# Side-chain replacements in a minibinder against a response regulator receiver

The target was a response regulator receiver from Gordonia bronchialis.

Target sequence: MSTQPVRVMVVDDHPMWRDGVARDLADEGFDVVATADGVRAATSRAAAVRPDVVLMDMQMPDGTGATATAELLKVCPEAHVLVLSASDERDDVLDAIKAGATGYLVKSAQRSELVAAVHATADGQAVFTPGLAGLVLGEYRRIARSPGPETPVLTERETQVLREVAKGLSSRQIANRLAISPRTVENHVGATLRKLQLANRVELTRYAIEHGLDTD

Starting binder sequence: DDYFFTERERRIVEELIDWLEEKIERGEITPQQRELYELLKEAVRNGGRISLEKLQRMVELLIEEIREALQ

Here is the predicted structure of the unmutated complex.
Amino acid sequence: MSTQPVRVMVVDDHPMWRDGVARDLADEGFDVVATADGVRAATSRAAAVRPDVVLMDMQMPDGTGATATAELLKVCPEAHVLVLSASDERDDVLDAIKAGATGYLVKSAQRSELVAAVHATADGQAVFTPGLAGLVLGEYRRIARSPGPETPVLTERETQVLREVAKGLSSRQIANRLAISPRTVENHVGATLRKLQLANRVELTRYAIEHGLDTD
Amino acid sequence: DDYFFTERERRIVEELIDWLEEKIERGEITPQQRELYELLKEAVRNGGRISLEKLQRMVELLIEEIREALQ
Repeated sequence: MSTQPVRVMVVDDHPMWRDGVARDLADEGFDVVATADGVRAATSRAAAVRPDVVLMDMQMPDGTGATATAELLKVCPEAHVLVLSASDERDDVLDAIKAGATGYLVKSAQRSELVAAVHATADGQAVFTPGLAGLVLGEYRRIARSPGPETPVLTERETQVLREVAKGLSSRQIANRLAISPRTVENHVGATLRKLQLANRVELTRYAIEHGLDTD
Repeated sequence: DDYFFTERERRIVEELIDWLEEKIERGEITPQQRELYELLKEAVRNGGRISLEKLQRMVELLIEEIREALQ
């Protein structure tokens, strides 16, 4: 049984490096389906070709790789992004993770490390740099230590779902509108009920209408 | 091969275990948080040692939790 090659897109504004990486990956058996030289081009091309893995440079003239990752994943949420940077700066790594990147690798990595990282990224596995475990542990501890606000803070996705609940839509209808599964909608409803200390969906709908979330 | 948590990382792990246990007592634990909790507990039971496979899973769960907190 044959396997399909991993479909890769390379995003970097430096033509020699971008084209060199694309060639190296093609030589290693990857299917390089597109290249891009900036944030806008990366987003539009990912929507068209729907790659498995995107190699995303962190530093570009029209934005950062973190910004590009966030925008790209809005239009191609199935893609896995491996961010490449000349630097392993702590804030750059966290920004990429928060934007949705699956992994982070320094550009000084050897070809064999890049190849292994692309394969791991295609499988949705986090690609480690030195200190990544400590970094994400520390960030999660920071979140755990944060005092909650007096009122519950809903996530953006929970808020999106709540607005649709206010309109009287079923979980299936909401799932279709937001391009997510009905189970995911129900999970967000459950999380929102817990945060707002409400017993059921009827109370949630009433809450949402009372707070004006049923408009538009 | 195995990964060995630093002393600093071990202290963070122990703090997270305590915090997750509070969530368990309140009935607020998610399945993902329970899996993370069990991996953190295993690392402590093993003296700060974890297989690379389980470390990979722990890091993936941590990343998911960090992103959920931002949403």

All structures and outcomes here are predictions from a model, and none has been checked by experiment.

## Round 1: E65->D

With the starting design as the template (the best design so far), E65->D scored about the same. The binder's E65, in helix 3, lay against the target's Y140 and hydrogen-bonded to it. Aspartate, one carbon shorter, managed both, though a few contacts shifted elsewhere. Like any replacement that only tied, it was not carried forward.

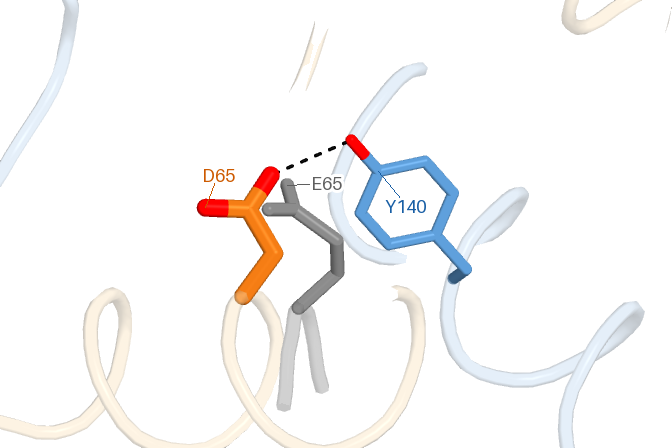
E65->D beside the target's Y140, with the old side chain in gray, the new one in orange and the target in blue. Only one of the repeated predictions is pictured each time, with dashes for its possible hydrogen bonds; only those that persist from model to model count as bonds in the text.

## Round 2: V59->Q

V59->Q scored level with the template. In helix 3, valine sat in a hydrophobic patch formed by the target's F128, L132, A133 and V136. Polar glutamine gave up those contacts for a hydrogen bond to the target's backbone at T129, while the binder's Y3 reached the patch at A133. The gains may have offset the losses.

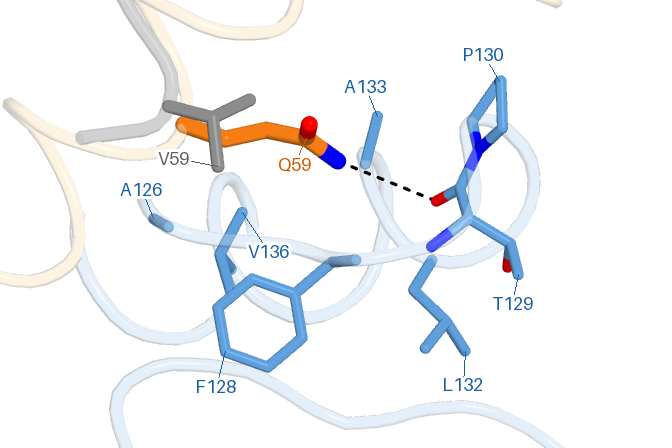
V59->Q among the target's F128, T129, L132, A133 and V136.

## Round 3: V13->W

In helix 1, V13->W made no real difference. Valine had touched the target's L137, whereas the much larger tryptophan found no lasting partner. The binder's neighboring I12 and E15 gained contacts with the target's G138 and R141, respectively, which perhaps compensated.

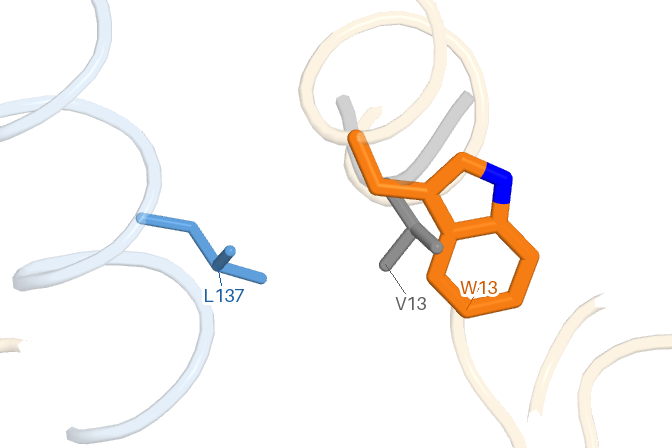
V13->W near the target's L137.

## Round 4: E65->I

The replacement E65->I tied with the template. Isoleucine still rested against the target's Y140 but could not hydrogen-bond to it, and the binder's Q33 took over that role. An acidic side chain was apparently optional at position 65.

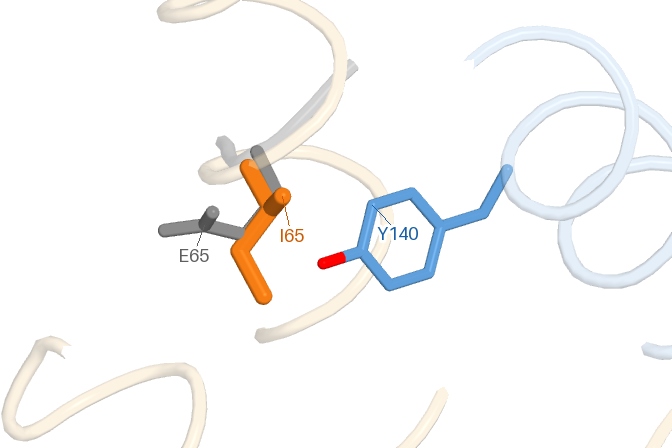
E65->I next to the target's Y140.

## Round 5: E60->N

E60->N scored neither above nor below the template. This helix 3 glutamate only grazed the target's loop at G124, Q125 and A126, and asparagine grazed A126 alone. With so little contact, the charge probably contributed little.

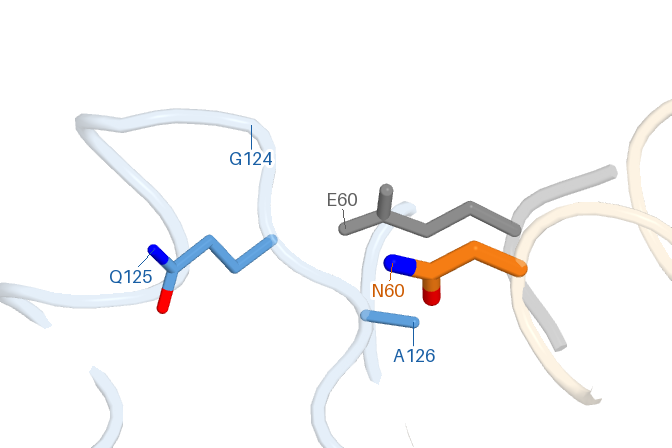
E60->N by the target's G124, Q125 and A126.

## Round 6: R67->E

R67->E scored far below the template. Near the end of helix 3, arginine had hydrogen-bonded to the target's backbone at I97, G100 and A101 and lain against G100. Glutamate kept no stable contact.

Here a target helix gives way to a loop, an arrangement that often leaves backbone carbonyl oxygens exposed. Arginine can donate hydrogen bonds to such oxygens, whereas a negatively charged glutamate cannot and would probably be repelled.

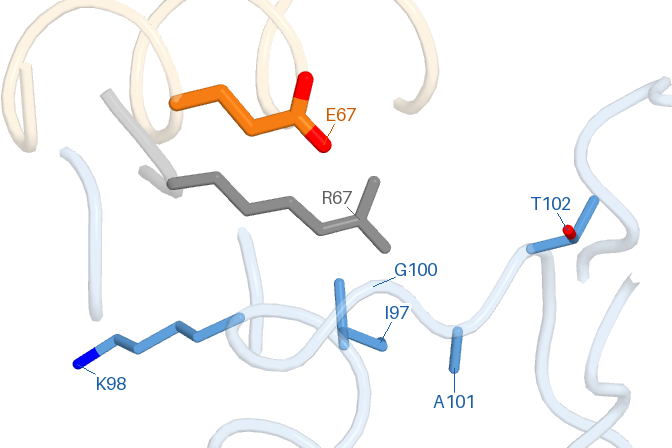
R67->E with the target's I97, G100 and A101.

## Round 7: Q33->E

With Q33->E, in helix 2, the design scored on a par with the template. Both side chains merely brushed the target's Y140. The binder's E65 lost its hydrogen bond to that tyrosine, which suggests that the bond was dispensable.

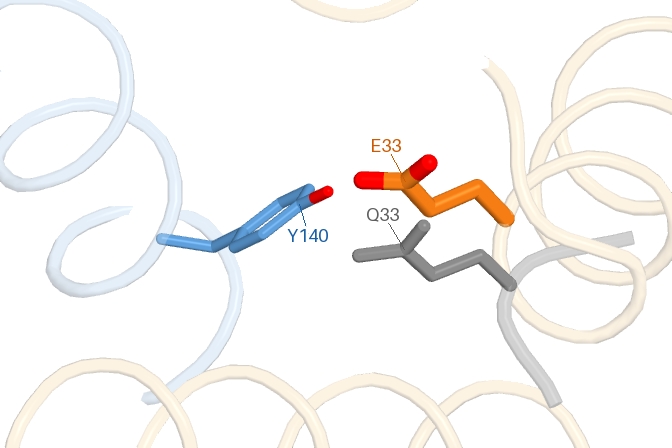
Q33->E near the target's Y140.

## Round 8: A69->V

A69->V left the score essentially unchanged. Alanine, at the far end of helix 3, touched the target's I143. Valine did likewise, its two extra methyl groups finding no additional partner.

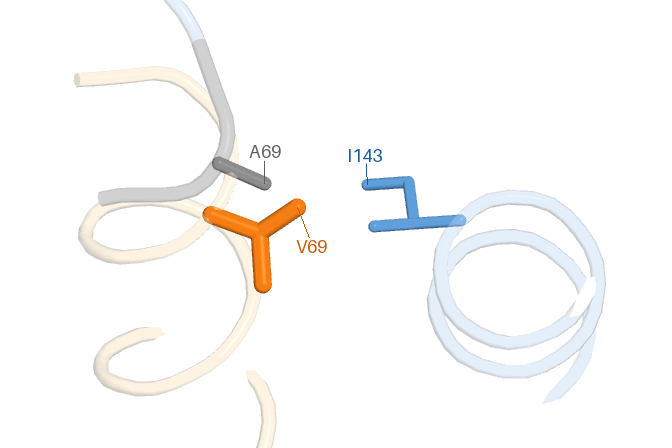
A69->V against the target's I143.

## Round 9: L62->F

The design carrying L62->F matched the template. From the middle of helix 3, leucine contacted the target's V136, L137 and Y140, and phenylalanine met the same residues. This nonpolar surface seemed to accept a branched chain or an aromatic ring equally well.

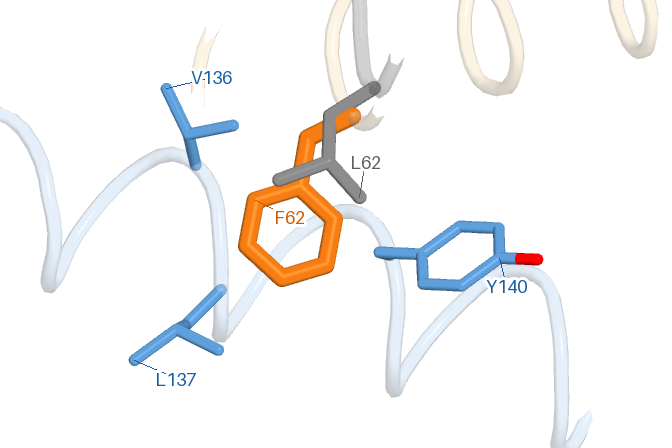
L62->F among the target's V136, L137 and Y140.

## Round 10: A69->Y

A69->Y scored about even with the template. Tyrosine leaned on the target's I143 just as alanine and valine had, so size appeared to matter little at this edge of the interface.

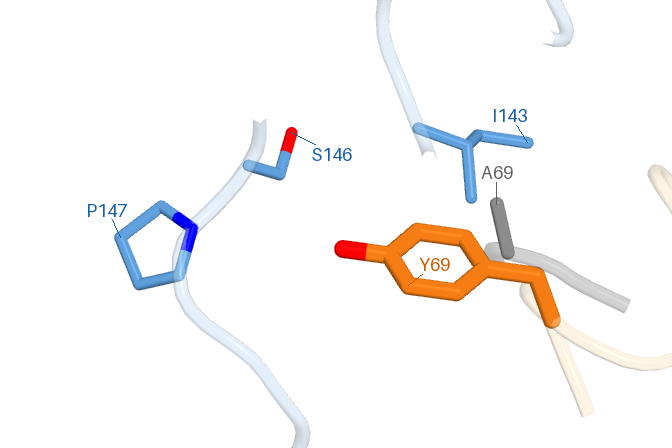
A69->Y with the target's I143, S146 and P147.

## Round 11: R67->K

After R67->K, the score held steady. Of arginine's hydrogen bonds to the target's backbone, lysine retained only the one to A101, while lying against I97 and G100. It also kept the positive charge, so either charge or the surviving contacts might have sufficed.

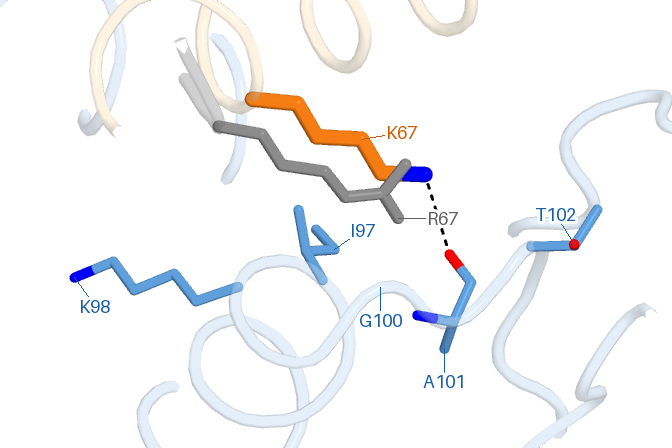
R67->K beside the target's I97, G100 and A101.

## Round 12: Q71->S

Q71->S came out level with the template. Neither glutamine nor serine made a persistent contact from the binder's last position, so there was presumably little to gain or lose.

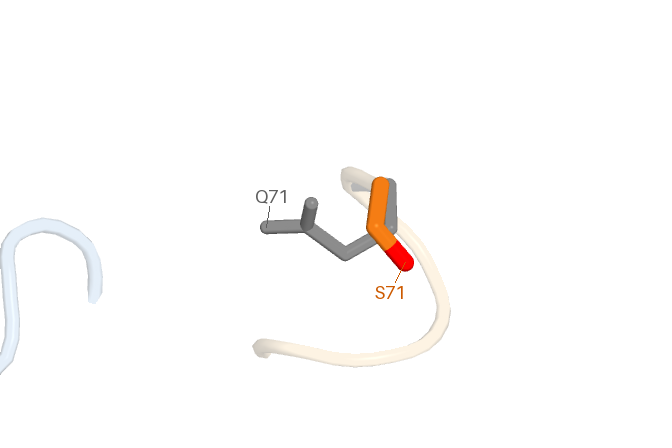
Q71->S, with the old binder overlaid on the new pose and no target residue near enough to draw.

## Round 13: L40->G

L40->G, in helix 2, scored much like the template. Leucine had only skimmed the target's L137, and glycine lost even that. Glycine tends to destabilize helices, but no such cost was evident in the outcome.

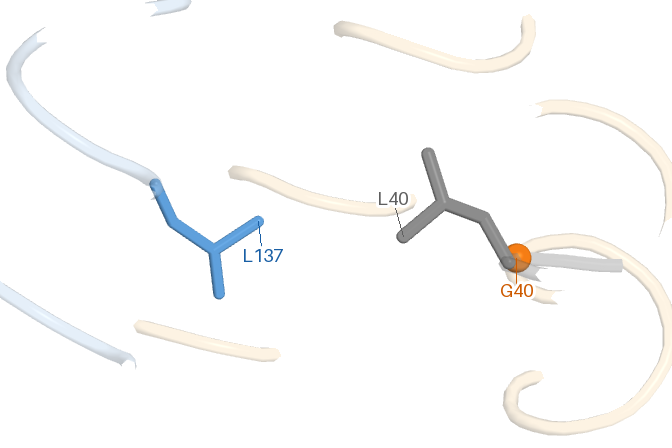
L40->G near the target's L137.

## Round 14: E60->Y

The result for E60->Y was a tie. Tyrosine settled against the target's A126, where glutamate had only glanced off the loop. Firmer contact with one small residue was apparently not enough to matter.

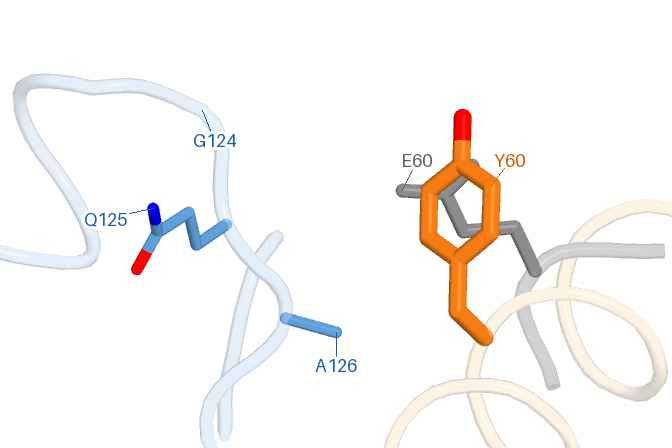
E60->Y alongside the target's G124, Q125 and A126.

## Round 15: R67->I

R67->I scored roughly the same as the template. Isoleucine lost all of arginine's hydrogen bonds to the target's backbone and made only faint contact with I97 there.

This changes the reading of rounds 6 and 11. Since an uncharged, nonpolar side chain was tolerated, neither those bonds nor a positive charge seemed necessary. Glutamate's large penalty more likely came from putting a negative charge beside the backbone oxygens.

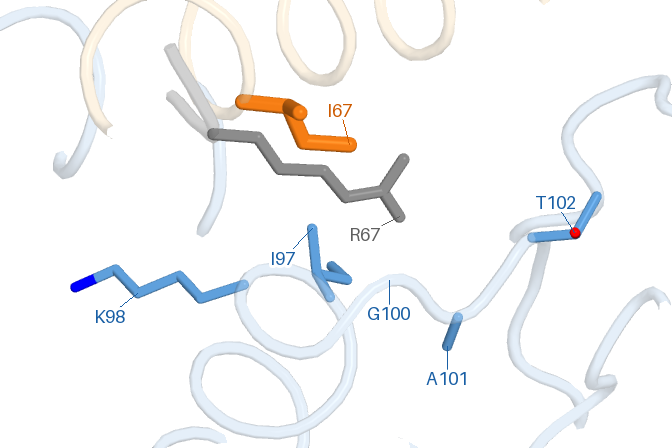
R67->I by the target's I97, G100 and A101.

## Round 16: V59->M

V59->M scored above the template and became the new template. Valine had contacted the target's F128, L132, A133 and V136, and methionine kept the last three. Elsewhere, the binder's Y3, I12 and E15 gained contacts with the target's A133, G138 and R141, respectively, while the binder's E9 and I66 lost theirs with the target's L137 and V136.

Methionine is long and flexible like glutamine, but nonpolar, so it may have fitted this hydrophobic patch more snugly. The contacts alone do not settle the reason, as the same gains had appeared in rounds that tied.

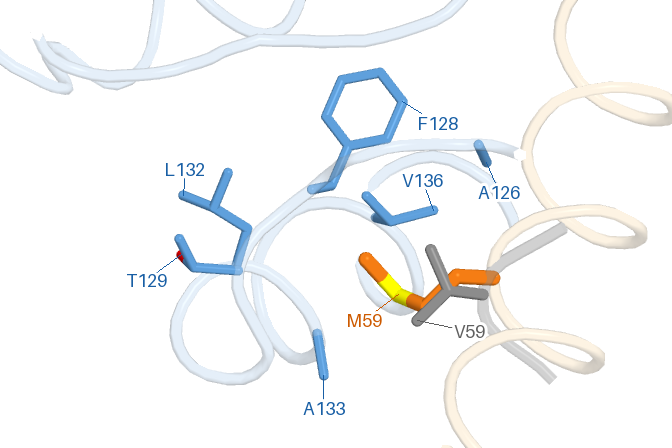
V59->M among the target's F128, L132, A133 and V136.

## Round 17: L40->F

Added to the template that now carried M59, L40->F brought no appreciable change. Phenylalanine made full contact with the target's L137, which leucine had scarcely reached, but the contacts just gained by the binder's I12 and E15 disappeared. With both glycine and phenylalanine tolerated, position 40 seemed to have little influence, and leucine stayed.

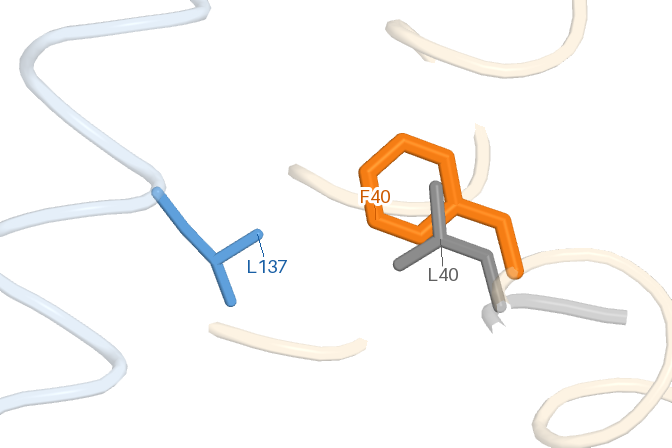
L40->F next to the target's L137.

## Round 18: I63->A

I63->A scored far above the M59 template and was kept. In helix 3, isoleucine had pressed against the target's I97 and F128, both of which alanine touched only lightly. The binder's Q56 moved its hydrogen bond from the target's backbone at A126 to that at F128, and gained contacts with V127 and F128 in the same loop. The binder's R67 no longer lay against the target's G100.

One plausible reading is that the bulky, branched isoleucine had propped helix 3 away from its best fit, and that alanine let it settle. Alanine's strong preference for helices may also have helped.

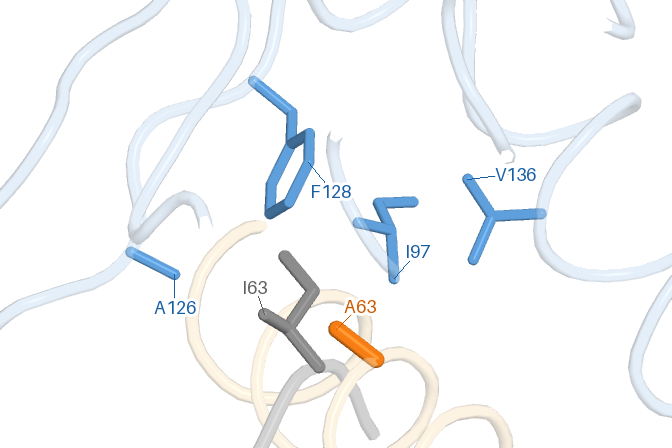
I63->A with the target's I97, A126, F128 and V136.

## The final design: V59->M and I63->A

The best design carried just V59->M and I63->A. It scored far above the starting design, and its interface was predicted with confidence.

Final binder sequence: DDYFFTERERRIVEELIDWLEEKIERGEITPQQRELYELLKEAVRNGGRISLEKLQRMMELLAEEIREALQ

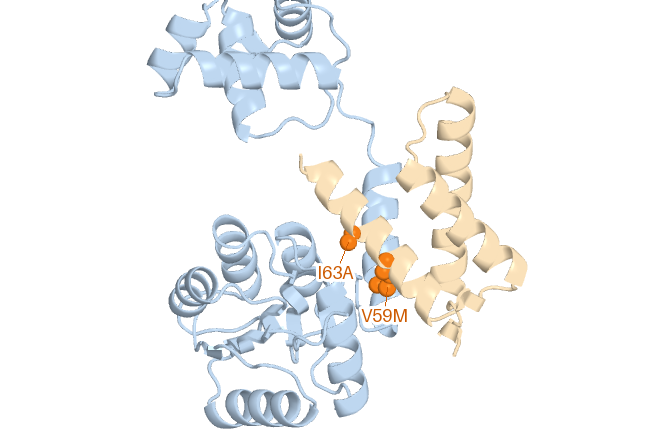
The final complex, with the target in pale blue, the binder in pale orange and the side chains from V59->M and I63->A as orange spheres.

## What this target wants from a binder

The predictions favor a largely nonpolar face, built from binder helices 1 and 3, laid along the target helix that runs from P130 to R145. The binder's F5, I12, V13, L16, W19, L36 and L62 covered the target's L137 and Y140, while the binder's E15 formed salt bridges with the target's R141 and R145. Most of these positions were never varied, so their roles rest on the modelled structure alone.

The clearest preferences lie in helix 3. Position 59 favors methionine, flexible and hydrophobic, against the target's F128, L132, A133 and V136. Position 63 favors small alanine over isoleucine, at least alongside M59, with the binder's Q56 hydrogen-bonding to the target's backbone at F128. Position 62 accepts leucine or phenylalanine.

The main thing to avoid is a negative charge at position 67, where arginine, lysine and isoleucine all served but glutamate scored far below the template. Extra bulk at binder positions 13, 40, 60 and 69 brought no predicted benefit.